User: The target is the SMC hinge domain of structural maintenance of chromosomes protein 1 from Caenorhabditis elegans.

Target sequence: SVYGRLVDLCQPSHKRFNIATTKILQKHMNSIVCDTEETAAKAIVYLKDHRYPPETFLPNDALVVNPLNEKLREIKKPAGVKLVFDVINPQHQAARKALQFVCGNALVCESQEDAKQLA

Starting minibinder: DRDLDLFALAKRKAFDEVKELLDEDDDNIEYSQELRFDPDKNEYTVTLYAYDGDDEDDDDPIAEVTISVKDPN

Folding the sequences together gives this model.
Amino acid sequence: SVYGRLVDLCQPSHKRFNIATTKILQKHMNSIVCDTEETAAKAIVYLKDHRYPPETFLPNDALVVNPLNEKLREIKKPAGVKLVFDVINPQHQAARKALQFVCGNALVCESQEDAKQLA
Amino acid sequence: DRDLDLFALAKRKAFDEVKELLDEDDDNIEYSQELRFDPDKNEYTVTLYAYDGDDEDDDDPIAEVTISVKDPN
């Protein structure tokens, strides 16, 4: 099965994480998440027939993800540090692995001091 | 399936190249891969990410190799 593009399968938990979400997904934002390499090959037939632009595929059966580092969830100093994976919600269970692959153990910090400069 | 065969060729080349880079002798290497197809070039690309399975605290790959293969027809 083809599940969709990673950006469409994921939603940040809050608007303030939009930029961090975009940065972490970056090159994989438009990658197509699917279940197997065989599914990707079938989708390529479709791309050839319709002359669509180049596409990158993230087949779930071809990805390996390590367990998240739980110690990073316990950081209290500085305040507001979170795993990026924890602030992005997969819209499908099938997207969770691809999201974890992209995020790894990356961290995001909430900024409090520059909010006054934003309109 | 010819598309799968071309990806398999690219994957084999990527795996061989990673083995040379790592001077490979460790069963604890984990691999992830992404596939790309460019219909204008008829080009099949595999990017292979190798990770040290013993170092779960580091999410950076220890090797990253990209191999492209064109369908000769």

Advisor: Every structure and binding outcome here is a computed prediction, not a measurement.

User: Does tyrosine in place of the binder's Leu35 reduce its affinity for the target?

Advisor: Yes, predicted affinity decreases. Leu35, in the binder's first strand, pairs its backbone with target Phe57 and rests against target Glu37 and Pro59. The variant cannot be placed reliably, perhaps because tyrosine is too bulky. The starting design remains the parent sequence.

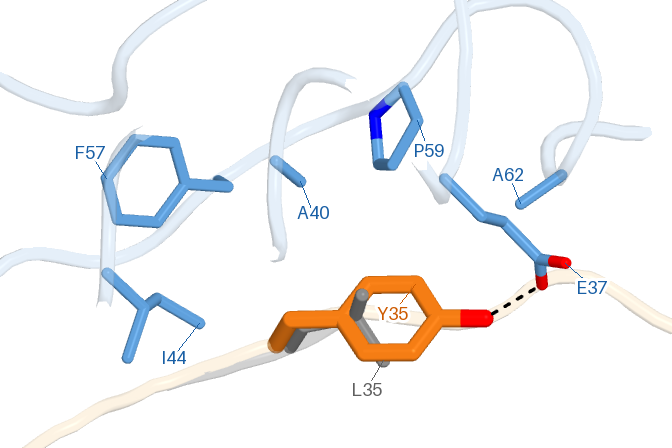
Tyrosine (orange) in place of Leu35 (gray), with target residues including Glu37, Phe57 and Pro59 in blue. These views use one predicted model apiece and draw its polar contacts as dashes; the text follows the consensus of the predictions, so the two can differ.

User: Does lysine in place of Asp60 help or hurt?

Advisor: It helps predicted binding and is carried forward. Neither residue at this loop position steadily touches the target. Elsewhere, binder Phe37 gains contact with target Leu47, and binder Asp40 a salt bridge to target Arg51, so the benefit may be indirect.

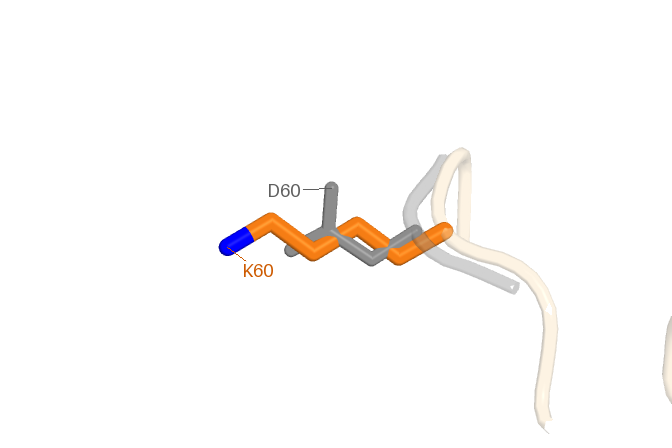
Lysine in place of Asp60, with no target residue close enough to show.

User: Would alanine in place of Leu4, lysine in place of Arg36 and asparagine in place of Asp57 make binding worse or better?

Advisor: Worse, as modelled. In the parent sequence, Leu4 on the first helix meets target Glu38 and Ala41, Arg36 hydrogen-bonds to target Thr56, and Asp57 only grazes the surface. No convincing complex emerges, and no replacement can be singled out.

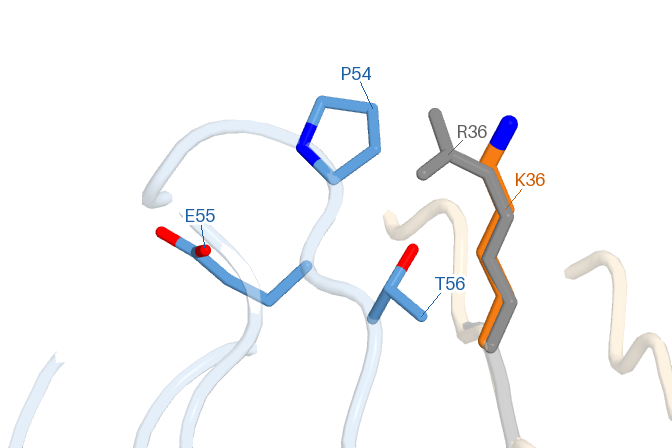
Lysine in place of Arg36, near target Pro54, Glu55 and Thr56.

User: Would one anticipate weaker binding with asparagine in place of both Asp3 and Asp40, and lysine in place of Asp38?

Advisor: Yes, weaker binding is predicted. Binder Asp3 and Asp40 form salt bridges with target Lys48 and Arg51 respectively, while Asp38 touches target Pro54. The variant's placement is uncertain; adding lysine near that positive patch may be unfavorable.

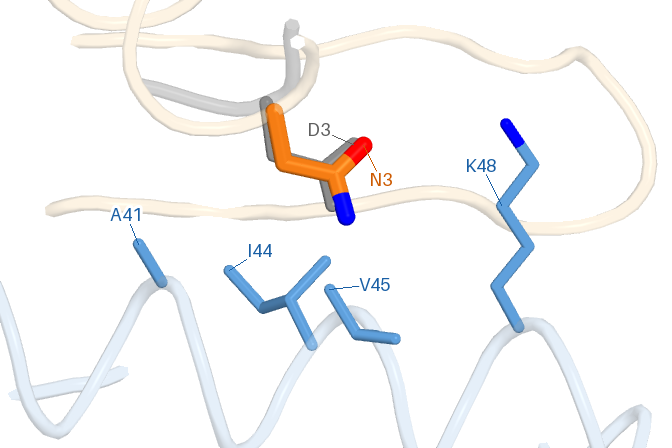
Asparagine in place of Asp3, near target Ile44 and Lys48.

User: Would methionine in place of Ser32, lysine in place of Asp38, and serine in place of both Tyr44 and Asp58 be worth keeping?

Advisor: No, predicted binding declines sharply. Binder Ser32 fits against target Leu63 and Phe101 and hydrogen-bonds to the target's Val64 backbone. Tyr44 hydrogen-bonds to target Lys48, and Asp58 skims target Asn66. Methionine might crowd its site, but without a dependable complex the causes remain tangled.

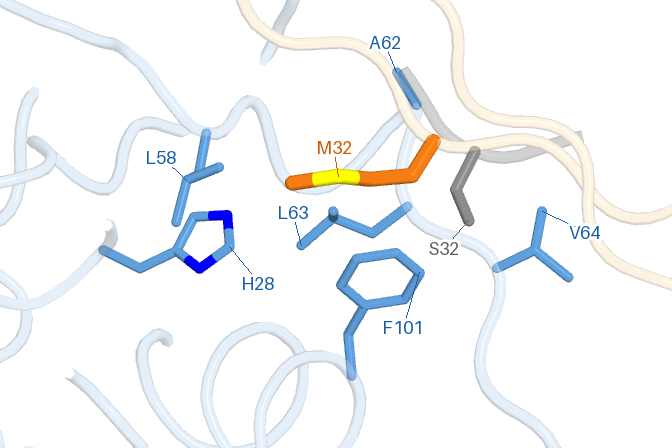
Methionine in place of Ser32, near target Leu63, Val64 and Phe101.

User: True or false: with isoleucine in place of Arg36, proline in place of Asp40 and glycine in place of Glu64, binding falls below the parent sequence's.

Advisor: True, it is predicted to bind far less well, with no clear docking arrangement. The new side chains cannot reproduce the polar bonds to target Thr56 and Arg51. Binder Glu64 only brushes target Lys27, but glycine could loosen the binder's third strand.

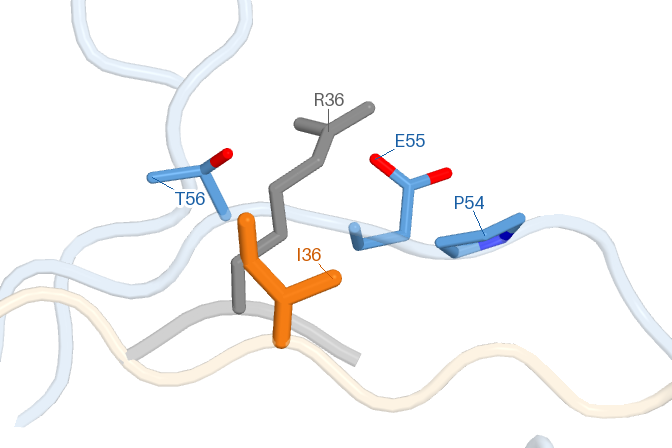
Isoleucine in place of Arg36, near target Pro54, Glu55 and Thr56.

User: Does phenylalanine in place of Asp38 reduce affinity?

Advisor: Yes, computed affinity drops greatly. Asp38 ends the binder's first strand against target Pro54, and the variant has no trustworthy fit. That contact hardly explains the drop; aspartate may support the adjoining turn.

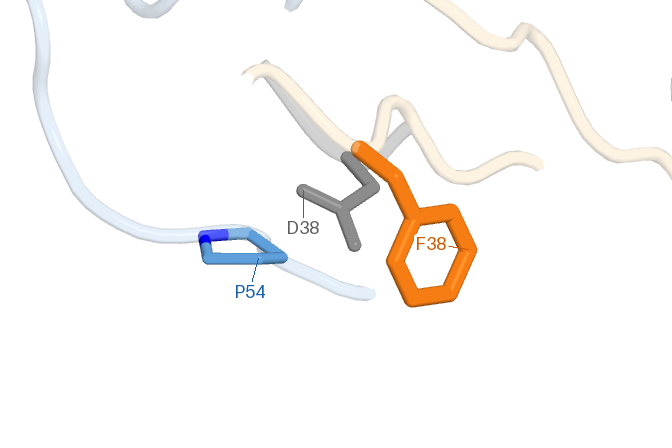
Phenylalanine in place of Asp38, beside target Pro54.

User: Does lysine in place of Leu35 help or hurt?

Advisor: It hurts predicted binding badly, leaving the complex unresolved. Together with the tyrosine trial, this suggests that the space by target Pro59 suits a moderately sized nonpolar side chain, despite the nearby charge of target Glu37.

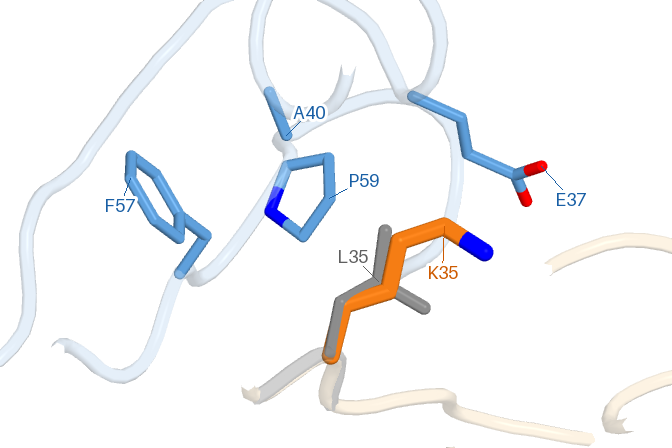
Lysine in place of Leu35, near target Glu37, Phe57 and Pro59.

User: Would methionine in place of Leu4, proline in place of Phe37 and alanine in place of Glu64 make binding worse or better?

Advisor: Much worse, by prediction, with no reliable placement. Binder Phe37 lies against target Ile44, Leu47 and Lys48 and pairs backbones with target Glu55. Proline lacks both the aromatic ring and the amide hydrogen used in strand pairing, though the other replacements may contribute.

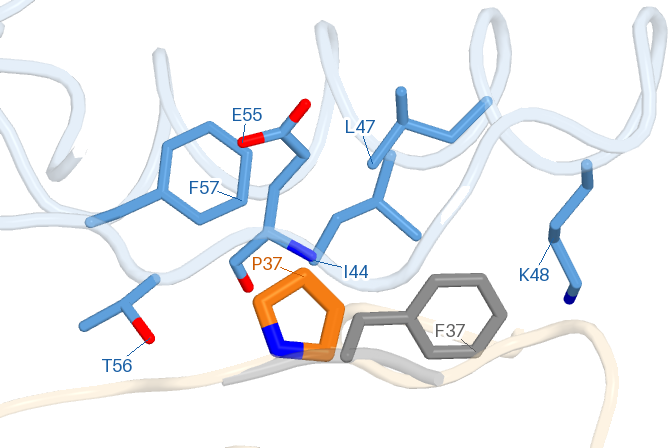
Proline in place of Phe37, overlaid on the parent sequence's pose near target Ile44 and Glu55.

User: Would one anticipate weaker binding with glutamine in place of Arg36, tyrosine in place of Pro39 and asparagine in place of Asp59?

Advisor: Yes, much weaker binding is expected. Besides Arg36's bond to target Thr56, loop contacts are at stake: Pro39 with target Pro53 and Pro54, and Asp59 with target Gly104 and Asn105. The variant's geometry is too uncertain to show which matters.

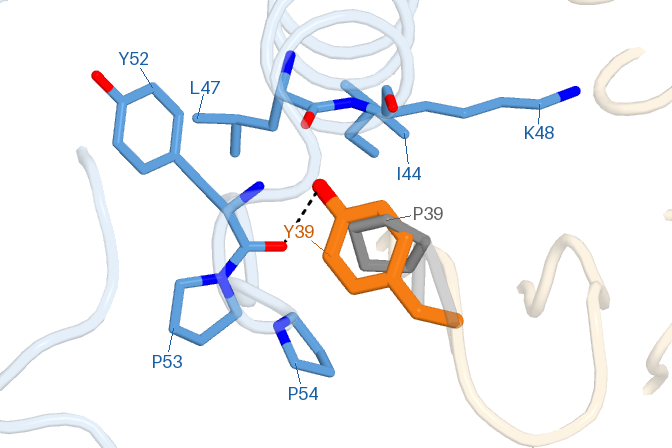
Tyrosine in place of Pro39, near target Lys48, Pro53 and Pro54.

User: Would asparagine in place of Asp1, valine in place of Asp3 and phenylalanine in place of Asp40 be worth keeping?

Advisor: Yes, predicted binding improves greatly, and all three enter the parent sequence. The salt bridges of binder Asp3 and Asp40 give way to packing: Val3 against target Ala41 and Ile44, Phe40 against target Pro53 and Pro54. Asn1 just reaches target Ala41. Target Lys48 loses its bond to binder Tyr44 but pairs with binder Asp71. Covering nonpolar surface plausibly helps, though no replacement is isolated.

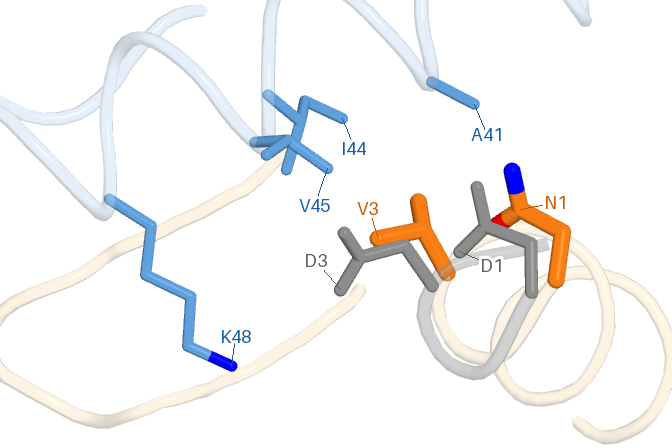
Valine in place of Asp3 and asparagine in place of Asp1, near target Ala41 and Ile44.

User: True or false: with isoleucine in place of Glu34, aspartate in place of Phe37 and leucine in place of Phe40, binding falls below the parent sequence's.

Advisor: True, modelled binding is far weaker, with no credible complex. Isoleucine cannot keep Glu34's hydrogen bond to target His28, aspartate would put charge against target Ile44, and leucine offers the target's prolines no ring. Any of these could matter.

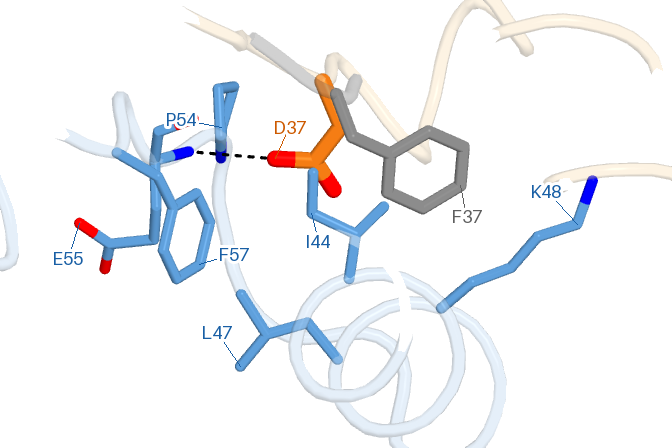
Aspartate in place of Phe37, near target Ile44, Leu47 and Lys48.

User: Do glycine in place of Leu35, valine in place of Phe37, glutamate in place of Asp58 and alanine in place of Asp59 reduce affinity?

Advisor: Yes, predicted affinity falls steeply, and the docking becomes unclear. Shrinking both strand residues probably removes central packing, although loop contacts with target Asn66, Gly104 and Asn105 may also suffer.

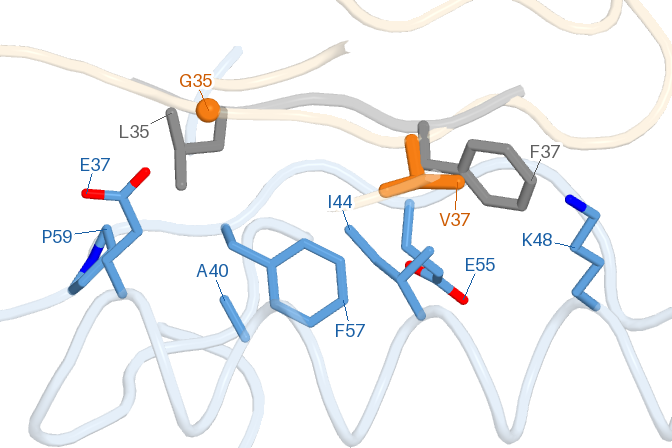
Valine in place of Phe37 and glycine in place of Leu35, overlaid on the parent sequence's pose near target Ile44 and Phe57.

User: Does tyrosine in place of Val3 help or hurt?

Advisor: It hurts greatly in the prediction. Valine nestles against Ala41 and Ile44 on the target's helix. The variant finds no definite fit, suggesting too little room for a large ring.

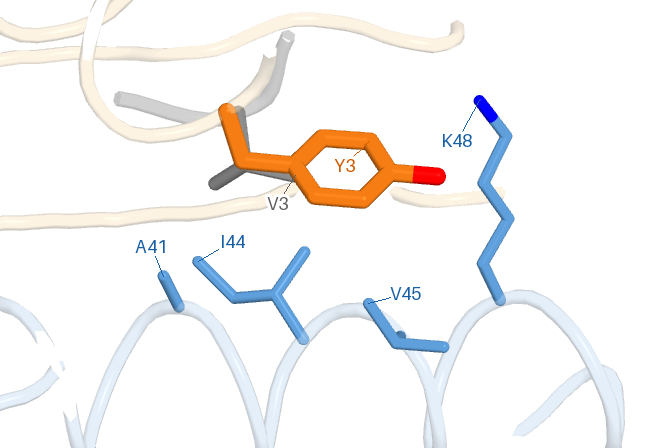
Tyrosine in place of Val3, near target Ala41 and Ile44.

User: Would lysine in place of Glu30, asparagine in place of Gln33, isoleucine in place of Pro39 and glutamate in place of Asp58 make binding worse or better?

Advisor: Better, as modelled, and all four are kept. Lys30 retains contact with target Val64. Asn33 keeps the backbone pairing with target Ala62 and adds a hydrogen bond to target Glu37. Ile39 leans on target Lys48 and Arg51 instead of the prolines, while Glu58 loses the hydrogen bond to target Asn66. The gains presumably outweigh the losses, which include Phe40's contact with target Pro53.

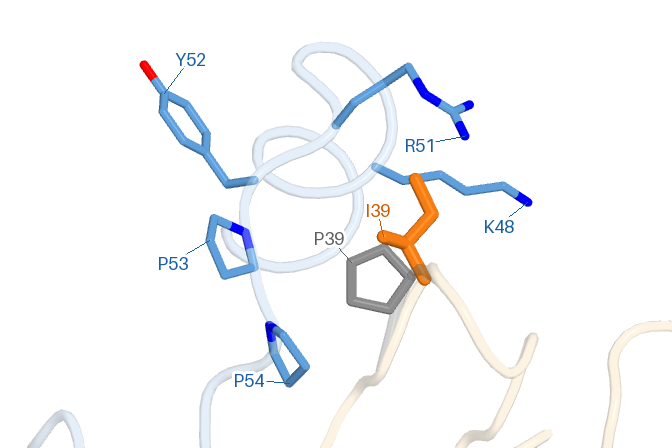
Isoleucine in place of Pro39, near target Lys48 and Arg51.

User: Would one anticipate weaker binding with serine in place of Phe7?

Advisor: Yes, far weaker binding is predicted. Phe7 reaches from the binder's first helix to target Ile44, whereas serine makes no lasting contact. Binder Leu35 also shifts from target Glu37 and Pro59 to Ile44, suggesting that the ring organizes neighboring packing.

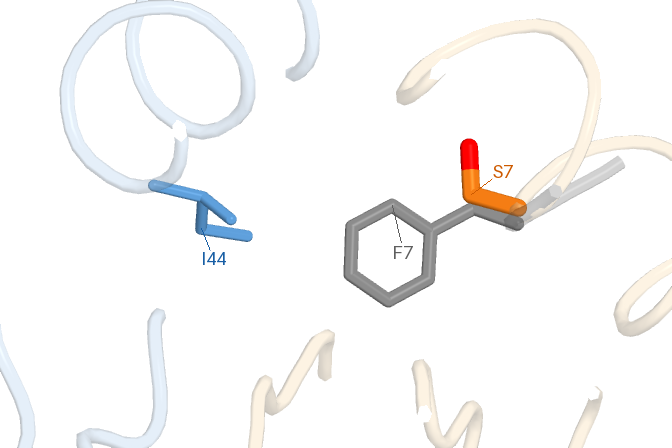
Serine in place of Phe7, near target Ile44.

User: Would arginine in place of Leu4, tryptophan in place of Tyr51 and glycine in place of Glu58 be worth keeping?

Advisor: No, computed binding declines sharply. Arg4 trades packing against target Glu37, Glu38 and Ala41 for a salt bridge to Glu38. Trp51 contacts target Phe101 more fully, Gly58 grazes target Asn105, and binder Asn33 loses its bond to target Glu37. Lost helix packing is one possible cause.

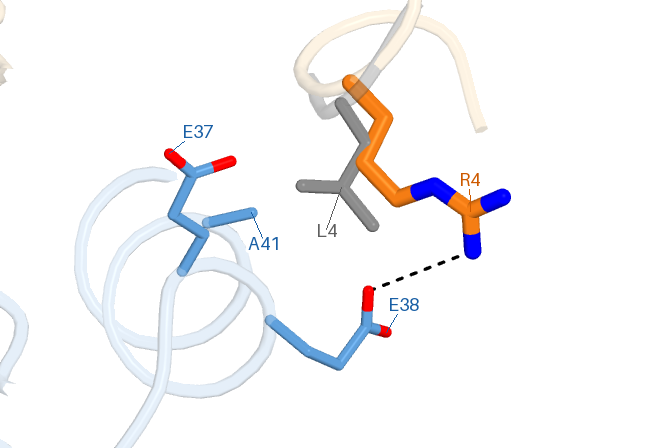
Arginine in place of Leu4, near target Glu37, Glu38 and Ala41.

User: Which design is best overall?

Advisor: The one carrying Asn1, Val3, Lys30, Asn33, Ile39, Phe40, Glu58 and Lys60, predicted to bind far better than the start: NRVLDLFALAKRKAFDEVKELLDEDDDNIKYSNELRFDIFKNEYTVTLYAYDGDDEDEDKPIAEVTISVKDPN

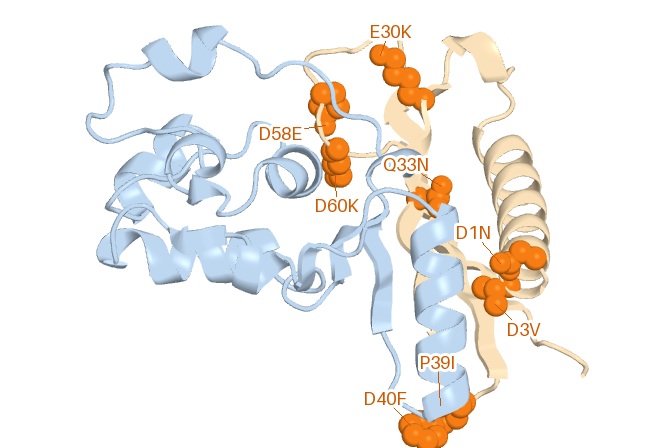
The final complex, with the target pale blue, the binder pale orange and changed side chains as orange spheres.

User: What does this target want from a binder?

Advisor: The predictions favor a strand that pairs with target Glu55, Phe57 and Ala62, carrying leucine at binder position 35, an aromatic ring at 37 and aspartate at 38. Against the target's helix, they favor nonpolar binder residues: compact Val3, Leu4 and large Phe7. Hydrophobic residues at binder positions 39 and 40 appear useful, as do polar contacts from Ser32, Asn33, Glu34 and Arg36, though these, like Leu4 and Phe37, change only in combined trials. The clearest things to avoid are tyrosine at 3 or 35, lysine at 35, serine at 7 and phenylalanine at 38.